# A nanobody against a haemophore-domain protein from Nocardia ninae

The target is a haemophore haem-binding domain-containing protein from *Nocardia ninae*, and the sequence here may represent only one domain of it.

Target sequence: MQYHRVLAGILTIATLTLTGPALGAAHAAPPPVNKEEVKTCVNQELKDNNNRDYRVTDGELETLIKIVDAEIDKPRKSLNKAELKALRESVESQMRKQMPEASADSIDRIVENLPHYILDCVARARNKN

Starting nanobody: QVQLQESGGGLVQAGGSLRLSCAAAGRTRGILATGWFRQAPGKEREFVGTMDYVEVTTYYADSVKGRFIISRDNAKNTVYLQMNSLKPEDTAVYYCAASFIVDDKEEDYDYWGQGTQVTVSS

Folding the sequences together gives this model.
């Protein structure tokens, strides 16, 4: 009855999981991320490098954080060169749509750097302790 | 600017185990992966495995999968390579390396340790 369905479901889940003692947690291969923590981390990186590596207004910073919020929600499987390129292209596309007055130089510099800020902040949030 | 230092190499009999350490010092922010590579005499350096800090997972070369385990102690900024069921063909200088992306290609690793010798006798 319930035992047979649970066993079949557990075996199916176990076949799809990588490894680990917590079978239920194996469904979410990466640990969950606190989006507000990541956004705070990225915002600090953006502010620290503003007027050094690029130049953006406070309003543009707010827009960049909205772009970050959208990118955190997207599923990713790996951080290889292809995934990094895709993230850069997505950031560039969103900046061109949402920040029409940003200079081409600032767009180029942020496209180069913001993906790394996002990924570093995610890594830090997931690897506490 | 990151400094990496491997330790834990030595001589071991086939079937034995060793644990290598890769201690990181300096500014480690932005590093997304720590990988292990090895170079046997007369051969090119080859990928062993890597730890992906973003997805919190590990990847291994087929030749070591199931025998080698990468782990991390974040408090010590140290990554370990546990090597079990060692074979003479595992004899090599082992290097740790750090990267801003996750990949199995040595050209994608920006910082390298100086290496530690592992010798597996038959």
């Amino acid at each position: 009855m319930q035992y047979h369905r649970v066993l079949a479901g557990i075996l199916t889940i176990a076949t799809l999981t990588l490894t680990g003692p917590a079978l239920g947690a194996a469904h979410a291969a990466p640990p969950p991320v606190n989006k507000e923590e990541v956004k705070t981390c990225v915002n600090q990186e953006l502010k620290d490098n503003n007027n050094r590596d690029y130049r953006v207004t406070d309003g543009e910073l707010e827009t960049l954080i909205k772009i970050v919020d959208a990118e955190i929600d997207k599923p990713r499987k790996s951080l290889n060169k292809a995934e990094l390129k895709a993230l850069r292209e997505s950031v560039e596309s969103q900046m061109r749509k949402q920040m029409p007055e940003a200079s081409a130089d600032s767009i180029d510099r942020i496209v180069e750097n913001l993906p790394h800020y996002i990924l570093d902040c995610v890594a830090r949030a997931r690897n506490k302790n | 600017q990151v400094q990496l230092q491997e330790s834990g190499g030595g001589l071991v009999q086939a079937g034995g185990s060793l644990r290598l350490s890769c201690a990181a010092a300096g500014r480690t922010r932005g590093i997304l992966a720590t990988g292990w590579f090895r170079q046997a005499p007369g051969k090119e350096r080859e990928f062993v495995g890597t730890m992906d800090y973003v997805e919190v997972t590990t990847y291994y070369a087929d030749s070591v999968k199931g025998r080698f385990i990468i782990s991390r102690d974040n408090a010590k900024n140290t990554v370990y390579l546990q090597m079990n069921s060692l074979k003479p063909e595992d004899t090599a200088v082992y290097y740790c390396a750090a990267s801003f992306i996750v990949d199995d290609k040595e050209e994608d690793y920006d910082y390298w340790g100086q290496g530690t010798q592992v010798t597996v006798s038959s």

The site combines helices and loops. One helical stretch runs from the target's His116 to Asn127 and includes Leu119, Asp120 and Arg126, while another presents the acidic Glu45 and Asp48. Loops contribute Pro30, Pro31 and a segment around Leu79, which is flanked by the helical residues Ile72, Lys81 and Leu84.

All structures and outcomes described here are computed predictions, not measurements. Numbering is sequential along each chain and follows no antibody scheme. Each design edits the best nanobody so far, called the reference, which at first is the starting sequence.

## 1. R29Y and L32M

Binding is evaluated for R29Y with L32M, which are predicted to hurt it severely. In the reference, the nanobody's CDR1 uses Arg29 for a salt bridge to the target's Glu45 and rests Leu32 against the target's Leu119. Tyrosine removes the charge, and methionine replaces a branched side chain with a more flexible one. The variant cannot be placed reliably, and either edit could be responsible.

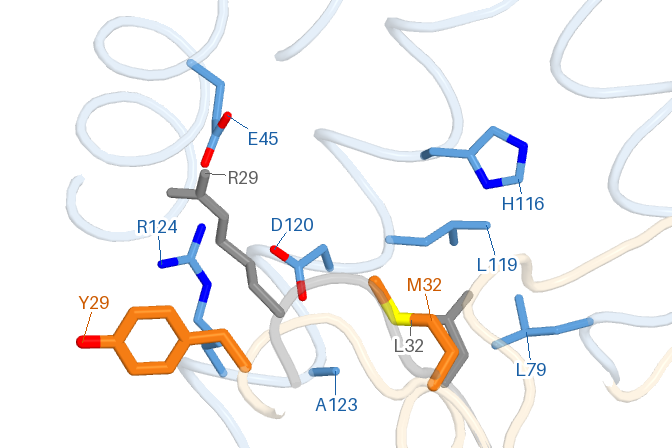
R29Y and L32M are laid onto the earlier design's pose near the target's Glu45, Leu119 and Arg124, with old side chains gray, new ones orange and target residues blue. These views use one predicted model apiece and draw its polar contacts as dashes; only those that persist from model to model count as bonds in the text.

## 2. V54D and V102W

Predicted affinity following V54D and V102W turns out much lower. Val54 in CDR2 touches the target's Leu119, and Val102 in CDR3 lies against the target's Leu79, sharing a backbone hydrogen bond with it. Putting a charge beside one leucine and a large ring beside the other could each disturb these contacts, but no dependable pose emerges to show how.

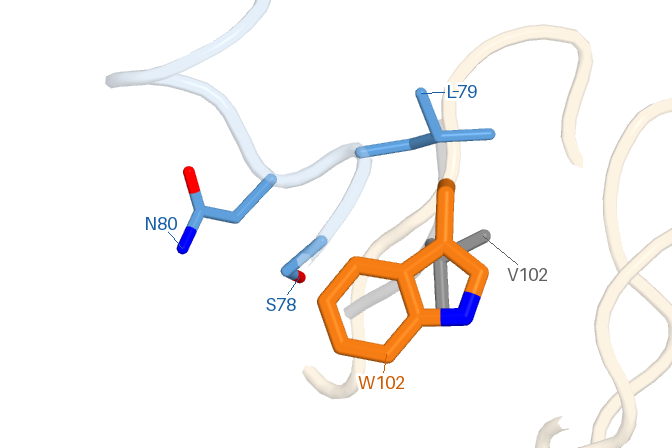
V102W is laid onto the earlier design's pose beside the target's Ser78, Leu79 and Asn80.

## 3. Y53K and I101Y

Y53K with I101Y is likely, relative to the reference, strongly detrimental to binding. Tyr53 in CDR2 hydrogen-bonds through its backbone to the target's Asn127, and Ile101 in CDR3 leans on the target's Lys81. Lysine could in principle keep a backbone bond, so the old contacts offer no clear explanation, and the new binding mode is uncertain.

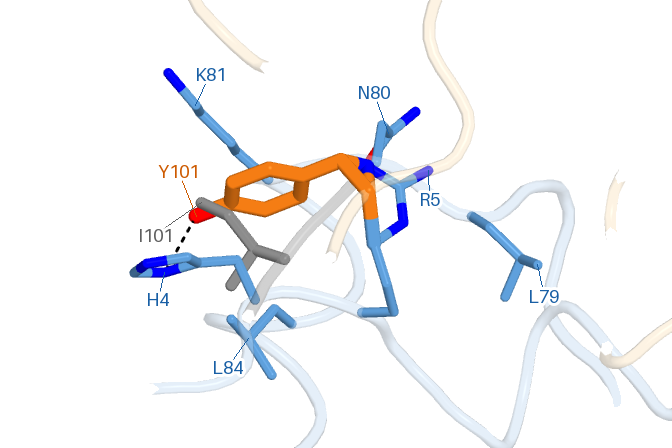
I101Y is shown with the target's Leu79, Asn80, Lys81 and Leu84.

## 4. R29Y and V102T

Tested together, R29Y and V102T greatly weaken predicted binding. Tyrosine again removes the charge facing the target's Glu45, while threonine keeps valine's shape but brings a hydroxyl to the contact with the target's Leu79. The complex is too uncertain to interpret. Both designs containing Tyr29 fare poorly, though neither isolates it.

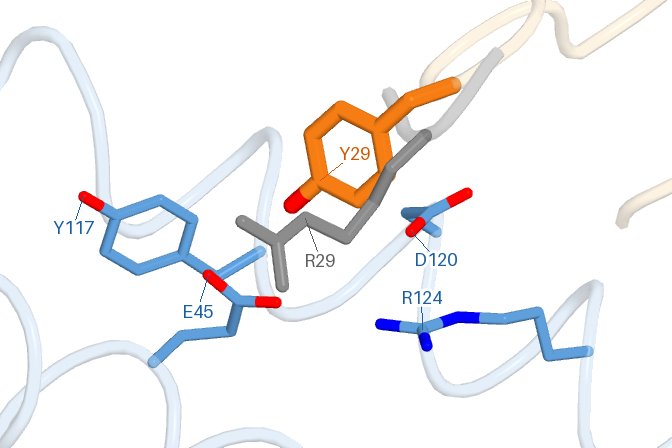
R29Y is shown with the target's Glu45, Asp120 and Arg124.

## 5. E55D and F100Y

Modelled affinity following E55D and F100Y turns out higher. In CDR2, the shorter Asp55 keeps the salt bridge that glutamate makes to the target's Arg126 and adds contact with the target's Pro30. In CDR3, Tyr100 only grazes the target's His116, as phenylalanine does. The visible change is at position 55, but the gain belongs to the pair, and both edits enter the reference.

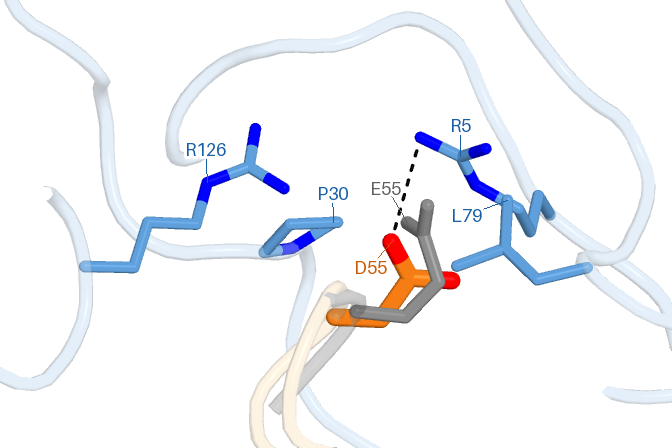
E55D is shown near the target's Pro30 and Arg126, with the old binder laid onto the new pose.

## 6. G30L

G30L is likely very detrimental to binding the target. Gly30 in CDR1 hydrogen-bonds through its backbone to the target's Asp120. Leucine keeps this bond and adds side-chain contact with the same aspartate, yet the nanobody shifts and its Val54 loses a contact the reference makes with the target's Leu79. The loop may need glycine's small size or backbone freedom to sit well.

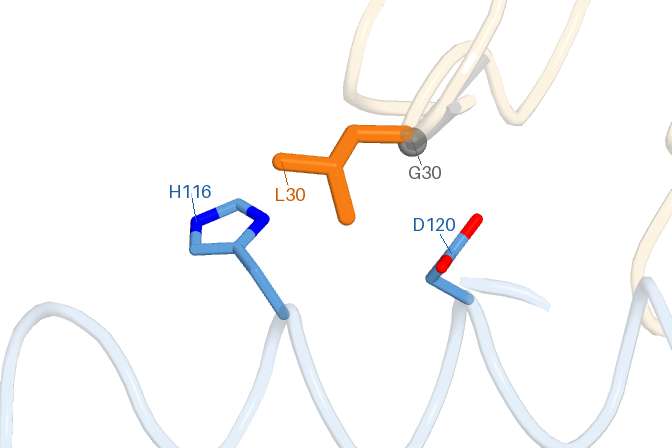
G30L is shown with the target's His116 and Asp120.

## 7. G30V and Y100V

Binding is evaluated for G30V with Y100V, which hurt it badly in the prediction. Valine introduces a branched side chain where Gly30 approaches the target's Asp120, and replaces the ring of Tyr100 at the fringe of the target's His116. No trustworthy pose results. The loss agrees with a preference for glycine at position 30, although Y100V may contribute.

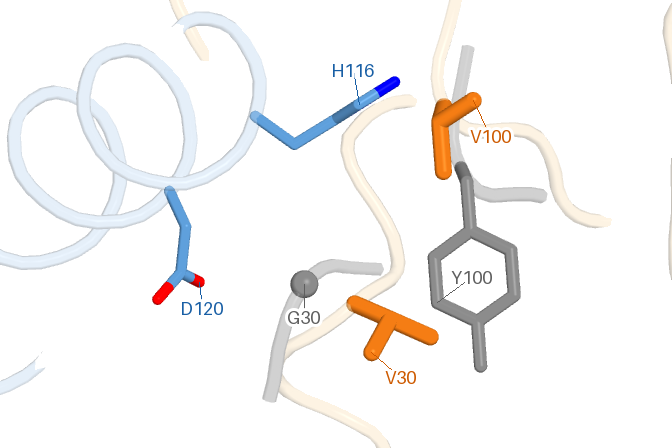
G30V and Y100V are shown with the target's His116 and Asp120.

## 8. R29K and V56L

Expected affinity following R29K and V56L turns out far lower. Lys29 retains the salt bridge to the target's Glu45 but lacks arginine's contact with Asp120. In CDR2, Leu56 touches the target's Pro31 and Arg126, as valine does. The pose moves: the nanobody's Val54 reaches the target's Val122, and framework residues Arg72 and Asn74 gain hydrogen bonds to the target's Asn127. These contacts do not readily explain so large a loss.

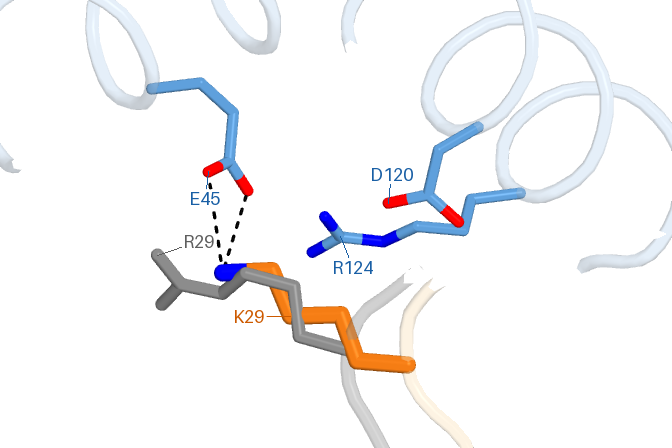
R29K is shown with the target's Glu45, Asp120 and Arg124.

## 9. L32F and Y59N

L32F with Y59N is likely, relative to the reference, highly unfavorable for binding. Phenylalanine enlarges the side chain facing the target's Leu119, while asparagine removes a CDR2 ring that rests on the target's Leu23. Crowding at one position and lost contact at the other are both plausible, but the variant's placement is too doubtful to tell.

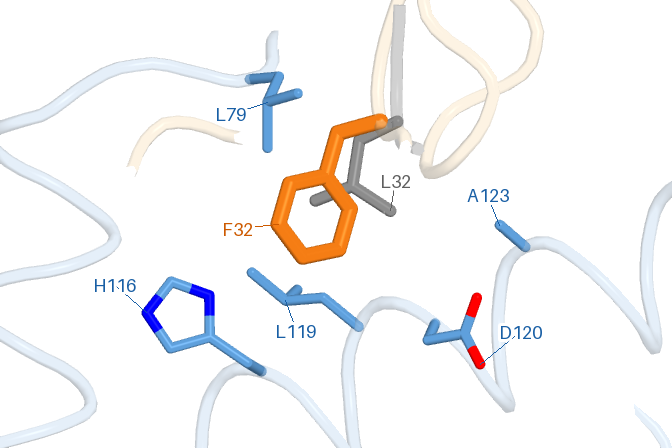
L32F is shown with the target's Leu79, His116, Leu119 and Asp120.

## 10. G30S

Binding is evaluated for G30S, which is predicted to hurt it greatly. Ser30 loses the backbone hydrogen bond to the target's Asp120 and only brushes that residue and His116. The nanobody's Val54 again loses contact with the target's Leu79. Since a small polar residue fares poorly too, the likely requirement is for glycine itself.

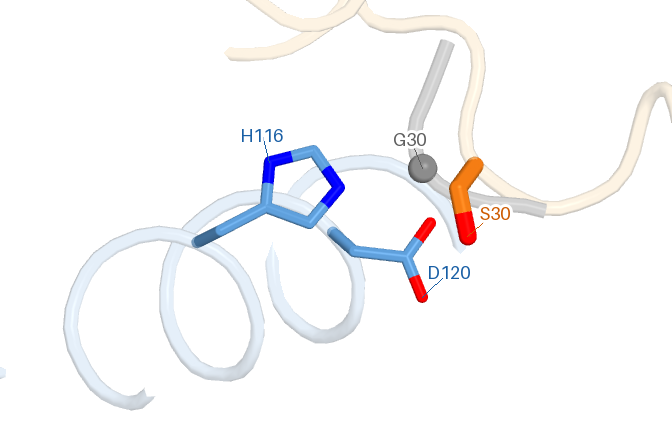
G30S is shown with the target's His116 and Asp120.

## 11. D55R

Predicted affinity following D55R turns out higher. The charge reversal gives up the salt bridge to the target's Arg126 and the contact with Pro30. Arg55 instead hydrogen-bonds to the backbone of the target's Ile72 and Ser78, despite the like charge of the target's Arg76 nearby. Arginine's long reach and hydrogen-bond donors suit backbone carbonyls in a way that neither acidic residue can.

The pose also shifts. The nanobody's Arg29 gains a salt bridge to the target's Asp48, and its Gly30 and Leu32 both engage the target's His116, while its Ile101 leaves the target's Lys81. The benefit may therefore come partly from reseating CDR1. Arg55 is carried into the reference.

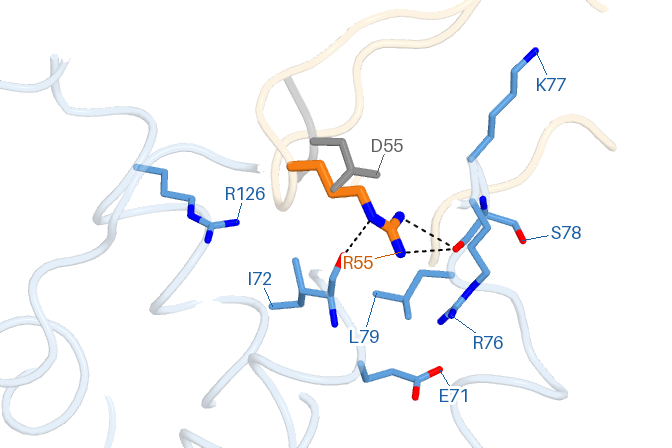
D55R is shown with the target's Ile72, Arg76, Ser78 and Arg126.

## 12. L32F

L32F on its own is likely strongly detrimental to binding. Leu32 sits against the target's His116 and Leu119, and the phenyl ring extends this contact to Leu79 and Asp120. However, the nanobody moves, losing the links from its Arg29, Gly30 and Val54 to the target's Asp48, His116 and Ile72, respectively. Arg55 gains contact with the target's Pro30, and Ile101 with Lys81. The larger ring appears to win local contact at the expense of the overall fit.

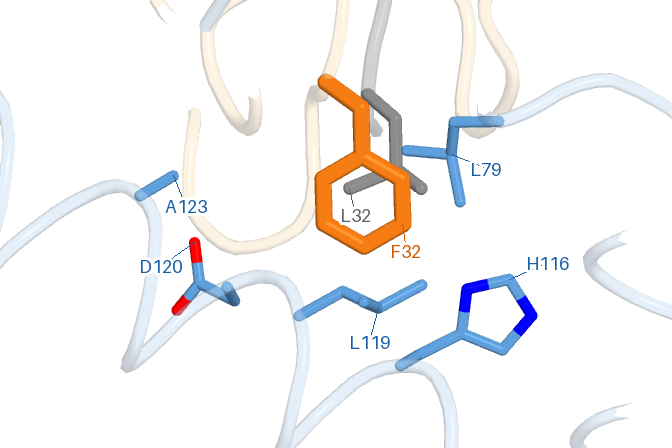
L32F is shown among the target's Leu79, His116, Leu119 and Asp120.

## 13. R29N

Binding is evaluated for R29N, which neither helps nor hurts it appreciably in the model. Asn29 trades the salt bridges to the target's Glu45 and Asp48 for a hydrogen bond to Glu45. It also removes a positive charge near the target's Arg124, which may offset the loss. A charge is apparently optional here, though the reference keeps Arg29.

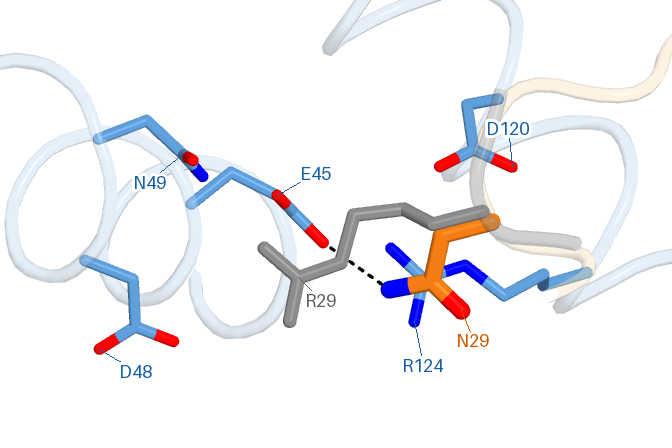
R29N is shown with the target's Glu45, Asp48 and Arg124.

## 14. L32W and Y59S

Computed affinity following L32W and Y59S turns out much lower. Tryptophan puts a still larger ring where leucine meets the target's His116 and Leu119. Serine removes the ring of Tyr59, which in this reference lies against the target's Lys77. No reliable complex is obtained. Crowding at position 32 would fit the phenylalanine result, but Y59S cannot be excluded as a cause.

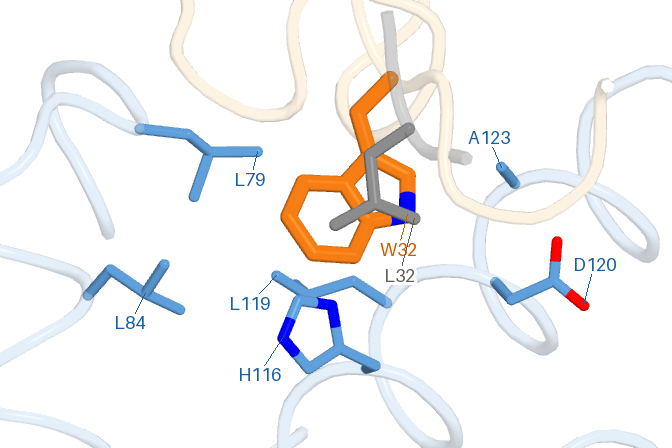
L32W is shown with the target's Leu79, His116 and Leu119.

## 15. V102I

V102I is likely, relative to the reference, neutral for binding. Isoleucine preserves both the backbone hydrogen bond and the nonpolar contact with the target's Leu79. It branches as valine does, and its extra carbon seems to be accommodated without benefit. Val102 stays.

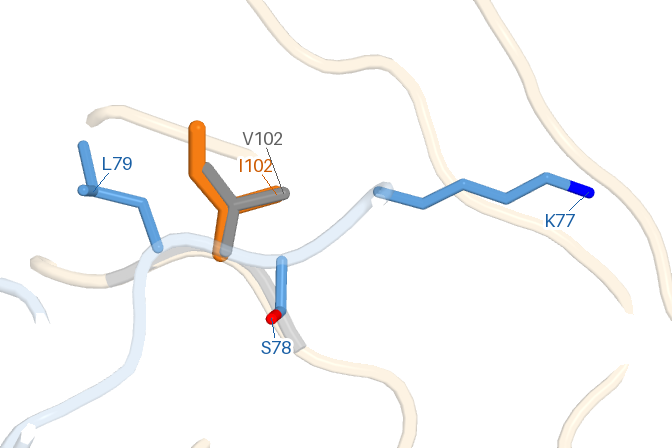
V102I is shown with the target's Lys77, Ser78 and Leu79.

## 16. D52Y

Binding is evaluated for D52Y, which is predicted to impair it severely. Asp52 in CDR2 makes only marginal contact with the target's Lys77, yet the tyrosine variant has no well-defined pose. The contacts do not explain this, although the ring might crowd the interface or alter the shape of CDR2.

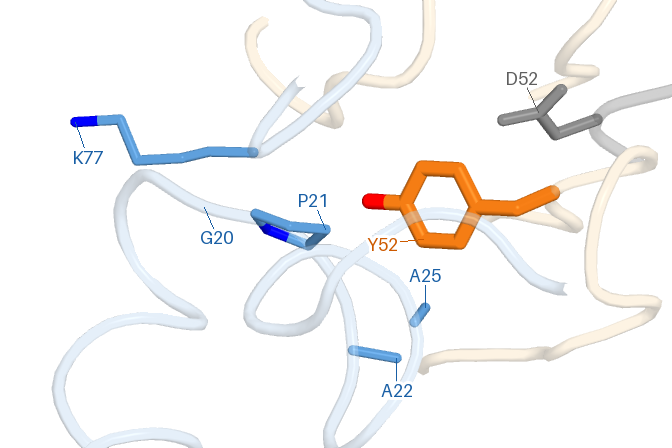
D52Y is shown with the target's Pro21, Ala22, Ala25 and Lys77.

## 17. R29F and V102I

Predicted affinity following R29F and V102I turns out far lower. Phenylalanine can form neither arginine's salt bridges to the target's Glu45 and Asp48 nor asparagine's hydrogen bond, and the variant cannot be positioned with confidence. Because V102I alone is neutral on this reference, R29F is the probable cause. An aromatic ring seems ill suited to this charged patch, consistent with the Tyr29 designs.

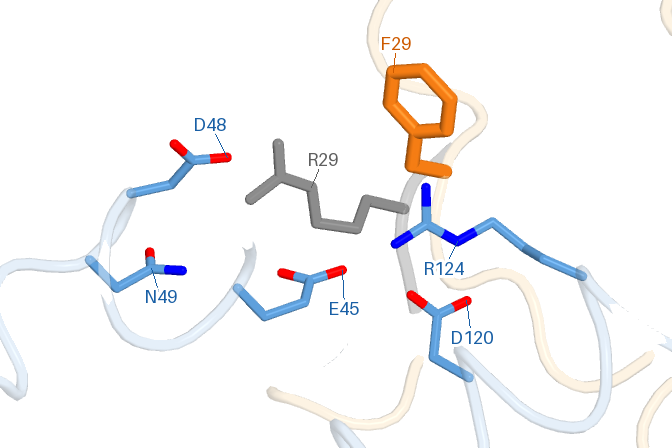
R29F is laid onto the earlier design's pose near the target's Glu45, Asp48 and Arg124.

## 18. Y53F and T57S

Y53F with T57S is likely neutral for binding the target. Phe53 keeps the backbone hydrogen bond to the target's Asn127, which needs no side-chain hydroxyl. Position 57 in CDR2 makes no consistent target contact as either threonine or serine. Elsewhere, the nanobody's Asp103 loses contact with the target's Asn80, while its framework Lys65 no longer sits near the like-charged Lys77 of the target. The reference is unchanged.

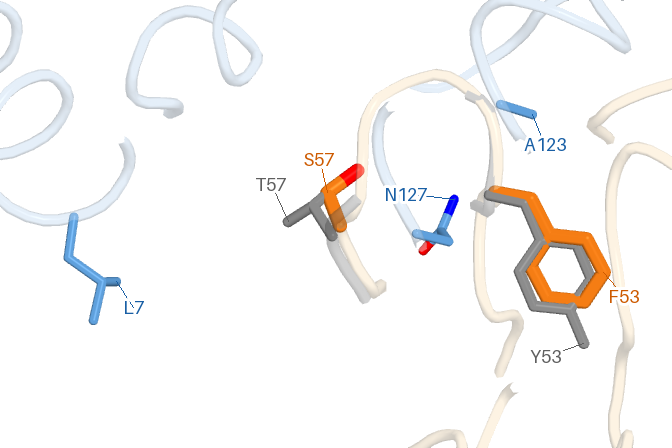
Y53F and T57S are shown with the target's Leu7, Ala123 and Asn127.

## What the target asks of a binder

The best design overall is design 11, which differs from the start by E55R and F100Y. Its interface is modelled with confidence, and it is predicted to bind far better than the starting nanobody.

Final nanobody: QVQLQESGGGLVQAGGSLRLSCAAAGRTRGILATGWFRQAPGKEREFVGTMDYVRVTTYYADSVKGRFIISRDNAKNTVYLQMNSLKPEDTAVYYCAASYIVDDKEEDYDYWGQGTQVTVSS

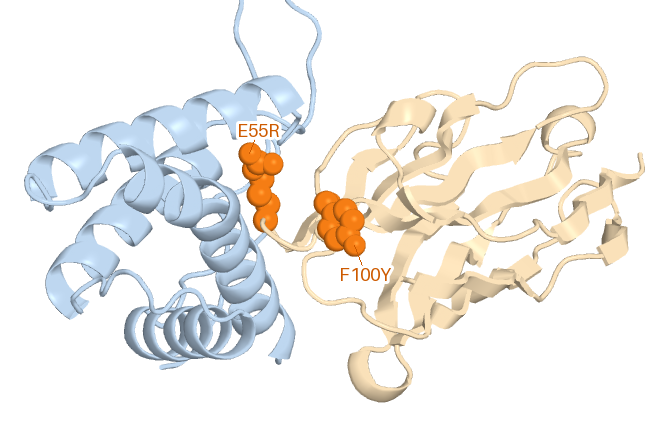
The whole final complex is shown with the target in pale blue, the nanobody in pale orange and the side chains that differ from the start as orange spheres.

In CDR1, the predictions favor Gly30, whose backbone bonds to the target's His116 and Asp120, and a moderately sized Leu32 against His116 and Leu119. At position 29 they favor a polar partner for the target's Glu45. Arginine and asparagine serve about equally, whereas lysine, tried only alongside V56L, fares poorly.

In CDR2, they favor Arg55 reaching the backbone of the target's Ile72 and Ser78. The valines at 54 and 56 supply nonpolar contact with the target's Ile72 and Pro31, respectively, though neither is edited alone. Position 53 bonds through its backbone and accepts tyrosine or phenylalanine.

In CDR3, they favor valine or isoleucine at 102 against the target's Leu79. Nearby, Ile101 meets the target's Asn80 and Leu84, and Asp108 pairs with its Lys81. Tyr100 is retained, but its own contribution is unknown.

The predictions argue against any side chain at position 30 and against aromatic rings at 29, 32 or 52. On this target, they favor side chains that preserve the seating of the whole nanobody over larger ones that only add local contact.